# Side-chain swaps in a minibinder against a Symploca protein

The target was a Rho termination factor-like N-terminal domain-containing protein from an unclassified Symploca, possibly represented by a single domain. Its largely helical site mixed hydrophobic patches with many arginines and lysines.

Target sequence: MQLKELRQKAKSLGVIRYSKLRKAELEWLILKRERGQSIPLKHLKPQLILKQLTQKPAWEWERVELSALSCKCLEALSYIMGIPKSGKKEEKIQRLLDMAEVRKAIQEFKPPERISSTDPNERDNWKQICDVAQQLADKYLGRELRAFCLKVKRFAVSTKWGMAMSLLSWRSECNARGQRFVQEMRTARKQIKQQENQQVVQQLAA

Starting binder, 70 residues in three helices: MSNLSDEEIQSFFERFLEIHEEDPSFALMSFKEVILKVDDDPEGMTKAELMELHNDFVILYLKKNGFIEN

The two are predicted to dock like this:
Amino acid sequence: MQLKELRQKAKSLGVIRYSKLRKAELEWLILKRERGQSIPLKHLKPQLILKQLTQKPAWEWERVELSALSCKCLEALSYIMGIPKSGKKEEKIQRLLDMAEVRKAIQEFKPPERISSTDPNERDNWKQICDVAQQLADKYLGRELRAFCLKVKRFAVSTKWGMAMSLLSWRSECNARGQRFVQEMRTARKQIKQQENQQVVQQLAA
Amino acid sequence: MSNLSDEEIQSFFERFLEIHEEDPSFALMSFKEVILKVDDDPEGMTKAELMELHNDFVILYLKKNGFIEN
Repeated sequence: MQLKELRQKAKSLGVIRYSKLRKAELEWLILKRERGQSIPLKHLKPQLILKQLTQKPAWEWERVELSALSCKCLEALSYIMGIPKSGKKEEKIQRLLDMAEVRKAIQEFKPPERISSTDPNERDNWKQICDVAQQLADKYLGRELRAFCLKVKRFAVSTKWGMAMSLLSWRSECNARGQRFVQEMRTARKQIKQQENQQVVQQLAA
Repeated sequence: MSNLSDEEIQSFFERFLEIHEEDPSFALMSFKEVILKVDDDPEGMTKAELMELHNDFVILYLKKNGFIEN
């Protein structure tokens, strides 16, 4: 394969600075991608680095991975995470790691499918929710929790515990909306597949 | 394999943003956990197809907000 063809293929795979790579390097990178192997972060466009990082939970991000990103990529992650984008590179990285810990705490909260704070048989489950809320409230400052509530458009009540409970409620509502969305897409997709199957049957009958 | 058209992907993305109007960035980052909790549905969309769609949504969201060029 000629160098020009290798460069074009590397460009389509998201390799940066492909015009400065030797033929053997381009062939090696293309081969890694064709075999489903990860390309080193230094060779990837920011879009693909972000996609690779967003393929796993934020609490699995490592400082070495975030340090490999440009400030623009760190700002994109900060925007998605709902935190400030400003400051030096190390400040951006530290805020991302701190917010990842907040998300881990919220995600590890797993309420029962049915919860009633008024049902005596379910009060132990309610206590678990309150304990997680207290752990979250103990970890962060009131102004940090307030900023997070305002970012997700929740009313920031006056106590840290109340703000933590609001964030856990928001997480539960977000998950329910996500499940509704999945059901809608699956219904739409089944209708498309049924139409395609009817077309195939009609073609075979002819 | 899911071979959704670009227009289908865009339509689903717009619906995702509509449903998550108040919290789209957090909803997008947690959609993976939603996918892991639902049952597999080979006739509708598999979990693998949903994960690929999630990848597309991340790119579209970053483009919409000016972090990635079209």

All structures and outcomes below came from computational prediction, not measurement. Each variant was built on, and compared with, the current lead, initially the starting binder. Swaps always refer to binder residues.

## 1. E43→W

Introducing E43→W was predicted to lower binding sharply. The binder's loop glutamate had made a backbone hydrogen bond to target K193, whereas the variant could not be placed reliably. A backbone contact alone does not explain so large a loss.

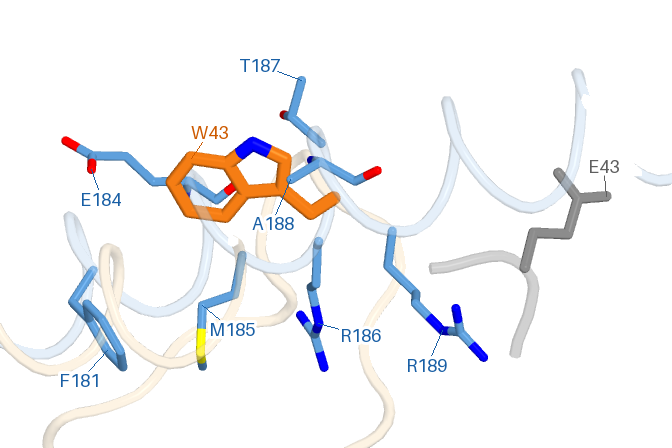
E43→W overlaid on the earlier pose, with the old side chain gray, the new one orange, and target residues including M185, R186 and R189 blue. In every panel, a dashed line is a polar contact in that particular model; a bond that most other predictions lack is treated as absent in the text.

## 2. L62→W and F67→Y

Under L62→W and F67→Y, predicted affinity hardly moved. In helix 3, tryptophan traded target I80 for L50, T54 and L77, and hydrogen-bonded to the A76 backbone. The loop tyrosine kept phenylalanine's partners and added a hydrogen bond to target K85. Despite these additions, neither swap was retained.

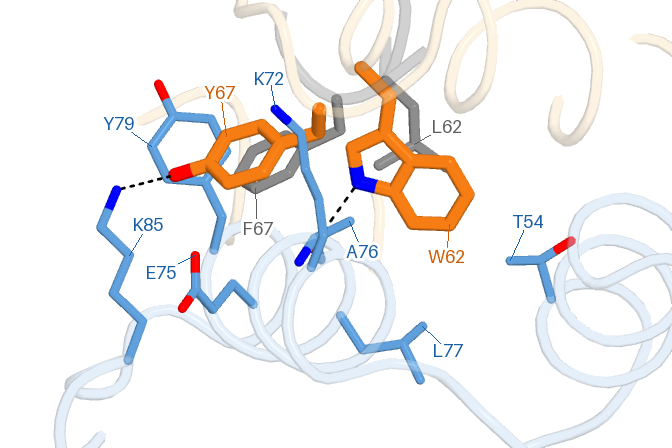
L62→W and F67→Y beside target T54, A76, Y79 and K85.

## 3. D39→Y

The short version for D39→Y was much worse predicted binding. The loop aspartate had formed a backbone hydrogen bond with target R186, and tyrosine left no dependable binding arrangement. A bulky, neutral ring may suit this loop less than an acid does.

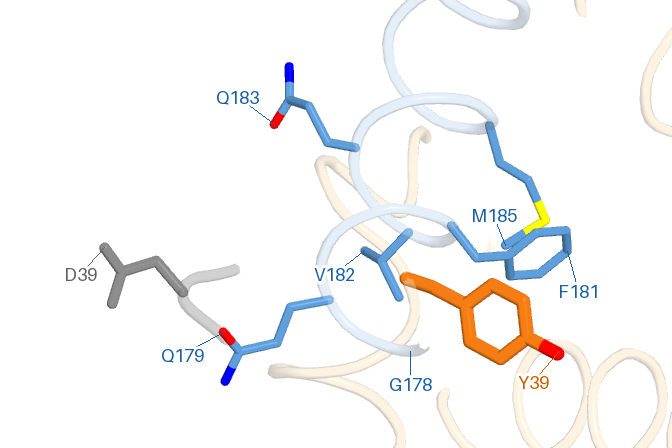
D39→Y overlaid on the earlier pose, near target Q179, V182 and M185.

## 4. F26→D and M45→E

With F26→D and M45→E, modelled binding held steady. Binder D26 lost phenylalanine's contacts with target M81 and F148 but formed salt bridges to R103 and K151. Binder E45, also in a loop, paired with target R189. Charge pairing may have offset lost hydrophobic contact, and the current lead stood.

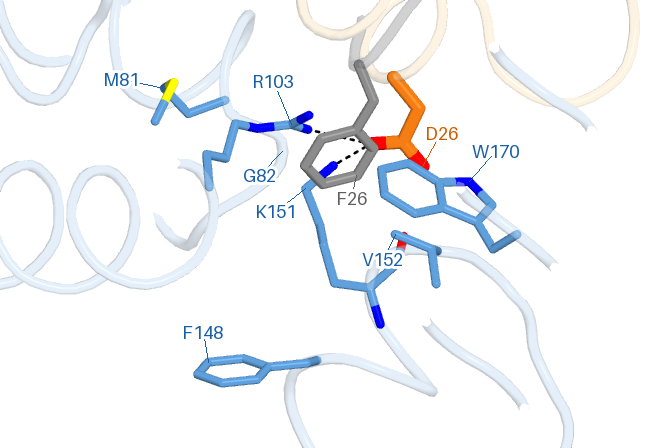
F26→D among target M81, R103, K151 and W170.

## 5. F26→G and G44→E

Introducing F26→G and G44→E lowered predicted binding greatly, leaving no trustworthy complex. Binder F26 had nestled against target M81, V152 and W170, while binder G44 only grazed the target. Adding or removing glycine alters the shapes a loop can adopt, so either swap could have been responsible.

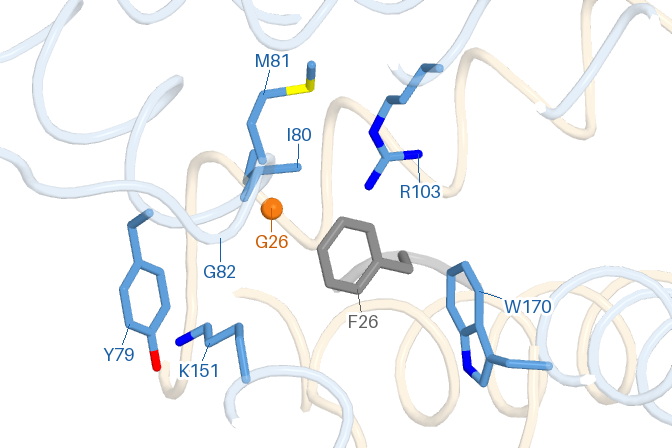
F26→G overlaid on the earlier pose, near target M81, R103 and W170.

## 6. N55→T and L62→I

Under N55→T and L62→I, computed affinity stayed about level, and neither was kept. Both helix 3 positions preserved their partners, threonine meeting target K51 and isoleucine target A76 and I80, as is plausible for swaps of similar size and polarity.

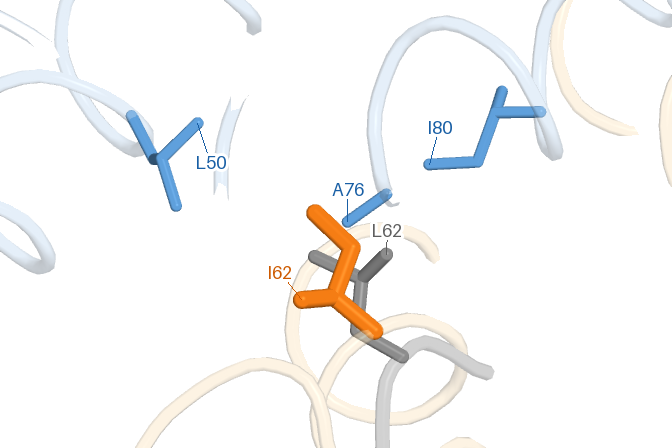
L62→I beside target L50, A76 and I80.

## 7. H54→Y and N55→Q

For H54→Y and N55→Q, the prediction was essentially no change. In helix 3, tyrosine leaned on target T54, which histidine had scarcely reached, but binder V58 lost that same contact, perhaps cancelling any gain. Glutamine remained against target K51. The current lead stayed.

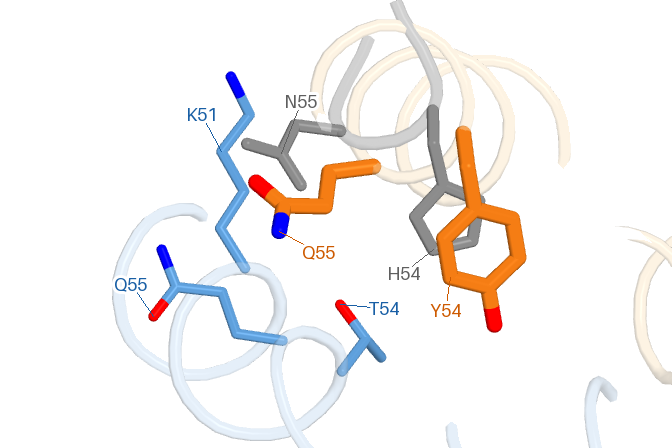
H54→Y and N55→Q with target K51, T54 and Q55.

## 8. D39→E

With D39→E, predicted binding held steady, and the swap was not adopted. Glutamate preserved the backbone hydrogen bond to target R186. Set beside the tyrosine result, this suggested that the loop accepted extra length when the side chain remained acidic.

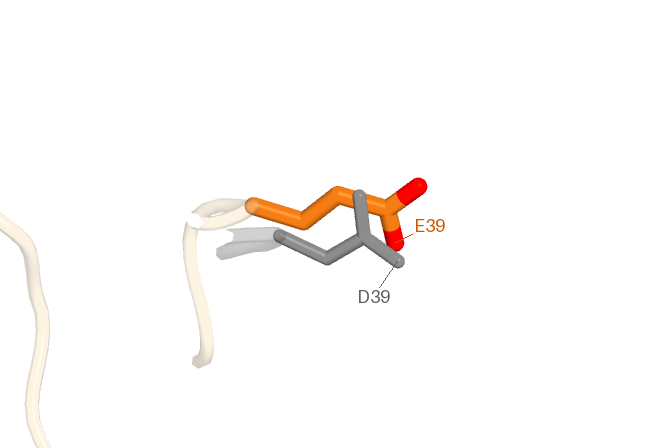
D39→E, with no target residue close enough to be drawn.

## 9. K32→Q

Introducing K32→Q was predicted to raise binding greatly. The helix 2 lysine had rested on target Q55 and hydrogen-bonded to its backbone; glutamine bonded instead to the backbone of target T54 and K56. An amide can both donate and accept hydrogen bonds, which probably suited this stretch, and shedding positive charge near a basic surface may have helped. This variant became the current lead.

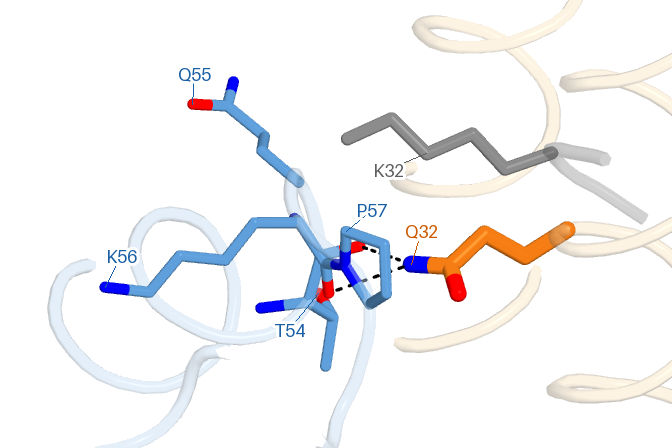
K32→Q alongside target T54, Q55, K56 and P57.

## 10. R15→N and D41→Y

Under R15→N and D41→Y, predicted affinity fell steeply, and the binder's placement became uncertain. Binder R15, in helix 1, had touched target F181 and paired with E184, while the binder's loop residue D41 had paired with target R186 and K190. Both swaps removed salt bridges, but their effects could not be separated.

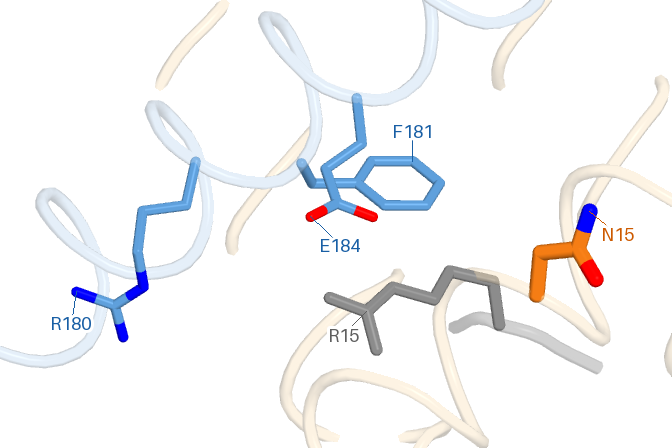
R15→N near target R180, F181 and E184.

## 11. F31→Y and E52→L

The short version for F31→Y and E52→L was far weaker expected binding, with no reliable complex. In helix 2, binder F31 had lain against target F181, V182 and M185, a hydrophobic patch where a hydroxyl might be costly. Losing the salt bridge from binder E52, in helix 3, to target K51 could also have mattered.

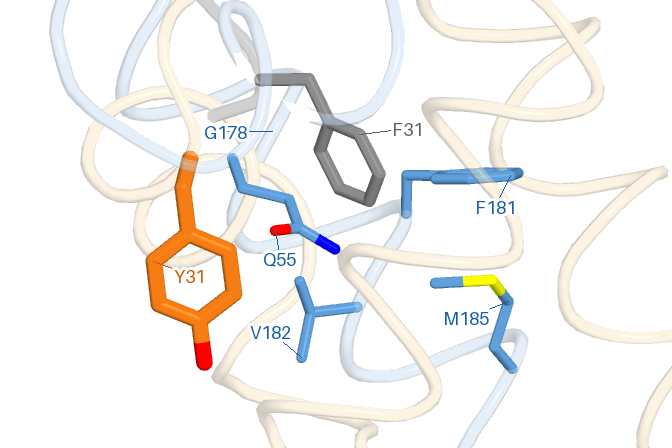
F31→Y overlaid on the earlier pose, against target F181, V182 and M185.

## 12. A27→D and I68→L

With A27→D and I68→L, modelled binding improved. The loop alanine had lacked a consistent partner, whereas aspartate formed a salt bridge with target R103. Near the binder's C-terminus, leucine kept isoleucine's contact with target Q47 and also reached L50. Either the charge pair or the added hydrophobic contact may have contributed, and both swaps entered the current lead.

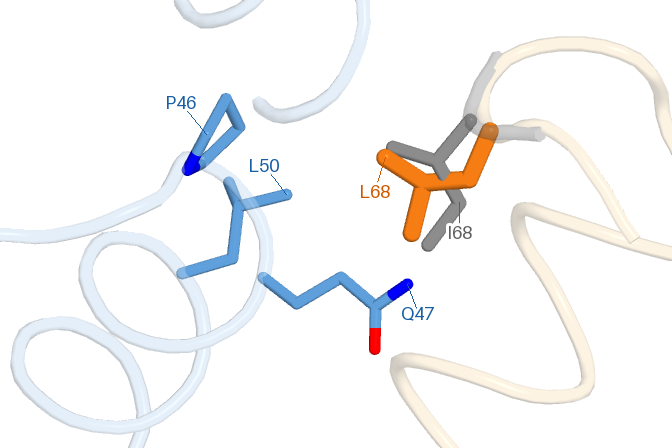
I68→L beside target P46, Q47 and L50.

## 13. N3→Y and Q32→Y

Introducing N3→Y and Q32→Y lowered predicted binding. Binder position 3, previously at the fringe of the interface, gained a backbone hydrogen bond to target R189. Binder Y32 lay along target Q55 to P57 and, like the original lysine, bonded to the Q55 backbone. Losing glutamine's bonds to target T54 and K56 was a plausible cause, though not an isolated one.

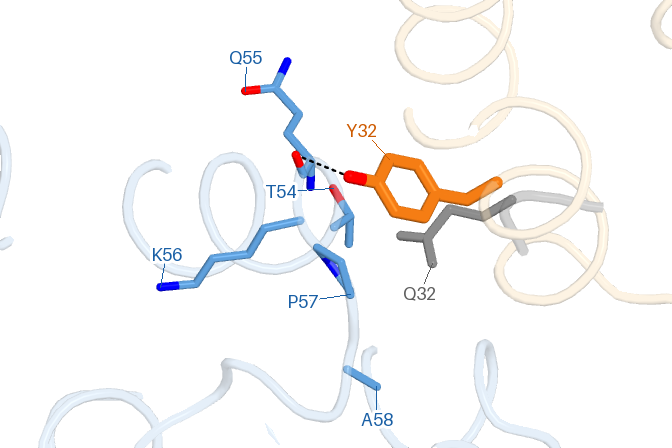
Q32→Y alongside target T54, Q55, K56 and P57.

## 14. N55→Q

Under N55→Q alone, computed affinity barely shifted. The longer amide in helix 3 stayed against target K51, hydrogen-bonded to its backbone and reached target Q55. The new bond may merely have replaced one to water, and the swap was not kept.

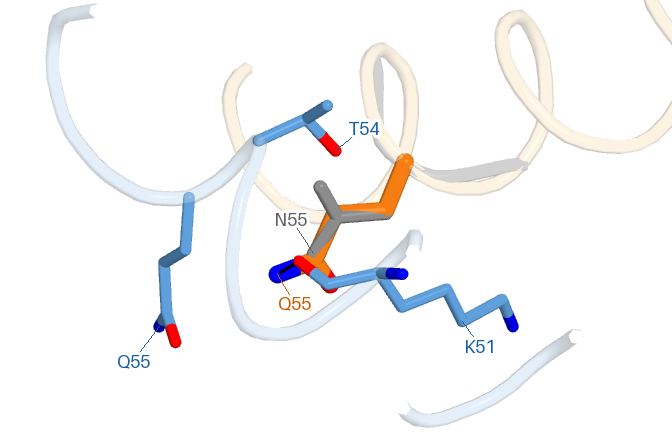
N55→Q near target K51, T54 and Q55.

## 15. E33→Q and D41→W

For E33→Q and D41→W, the forecast was little change in binding. In helix 2, glutamine still touched target W59 and Q107 but lost the R103 salt bridge and Q107 hydrogen bond. The loop tryptophan stayed against target R186 without aspartate's salt bridges. Binder E43 picked up target K190, perhaps compensating in part. The current lead was unchanged.

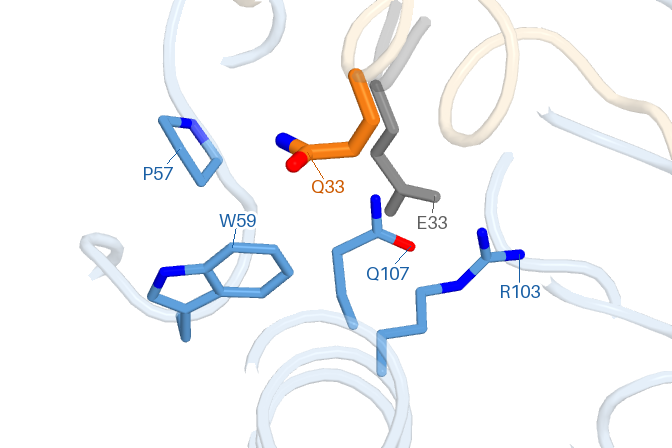
E33→Q among target W59, R103 and Q107.

## 16. L62→K

With L62→K, predicted binding weakened. The helix 3 leucine had contacted target L50, A76 and I80, of which lysine kept only A76, and binder D56 lost its salt bridge to target K51. Since tryptophan and isoleucine had been tolerated, charge in this hydrophobic patch was the likely problem.

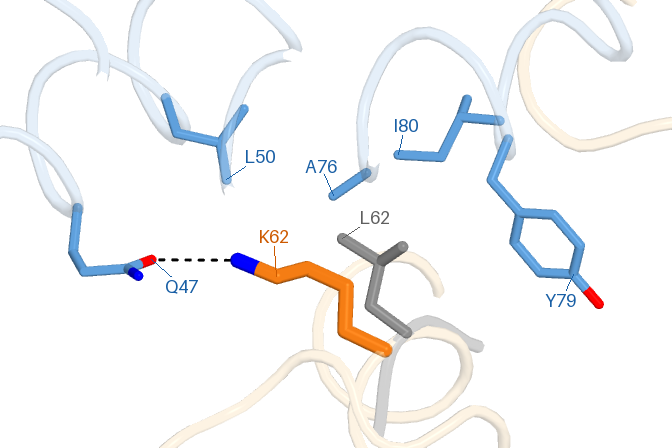
L62→K beside target L50, A76 and I80.

## The resulting design

The best design was variant 12, carrying A27→D, K32→Q and I68→L. Its interface was modelled with confidence, and its predicted binding was far better than that of the starting binder.

Final sequence: MSNLSDEEIQSFFERFLEIHEEDPSFDLMSFQEVILKVDDDPEGMTKAELMELHNDFVILYLKKNGFLEN

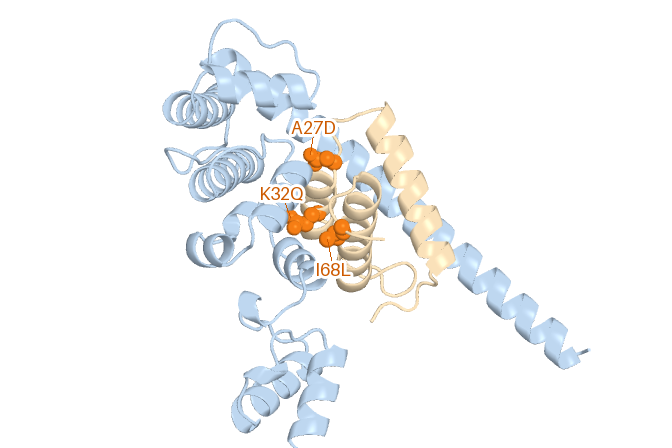
The whole final complex, with the target pale blue, the binder pale orange and the side chains changed by A27→D, K32→Q and I68→L as orange spheres.

## What the predictions favored

The clearest preference was for glutamine at binder position 32, hydrogen-bonded to the target backbone at T54 and K56. Aspartate at binder position 27, facing target R103, and leucine at 68, facing target L50, were favored as a pair.

Hydrophobic side chains carried much of the modelled interface. Binder F12, F16, I19, F31 and F57 covered the area around target F181 and M185, while binder M29, L62 and F67 covered that around target A76, Y79 and I80. Binder position 62 appeared to need hydrophobic character more than a particular shape. Around these patches, binder E8, D23 and D56 met basic target residues, and binder R15 paired with target E184.

The predictions argued against lysine at binder position 62, tyrosine at 39 and tryptophan at 43, favoring acids at the latter two. Aromatics were not excluded from that whole loop, since D41→W was tolerated alongside E33→Q. The pairs F26→G with G44→E, R15→N with D41→Y, and F31→Y with E52→L were strongly disfavored, and N3→Y with Q32→Y less so, although no single member could be blamed. Extra contacts at binder positions 54, 55 and 67 came with no clear predicted benefit.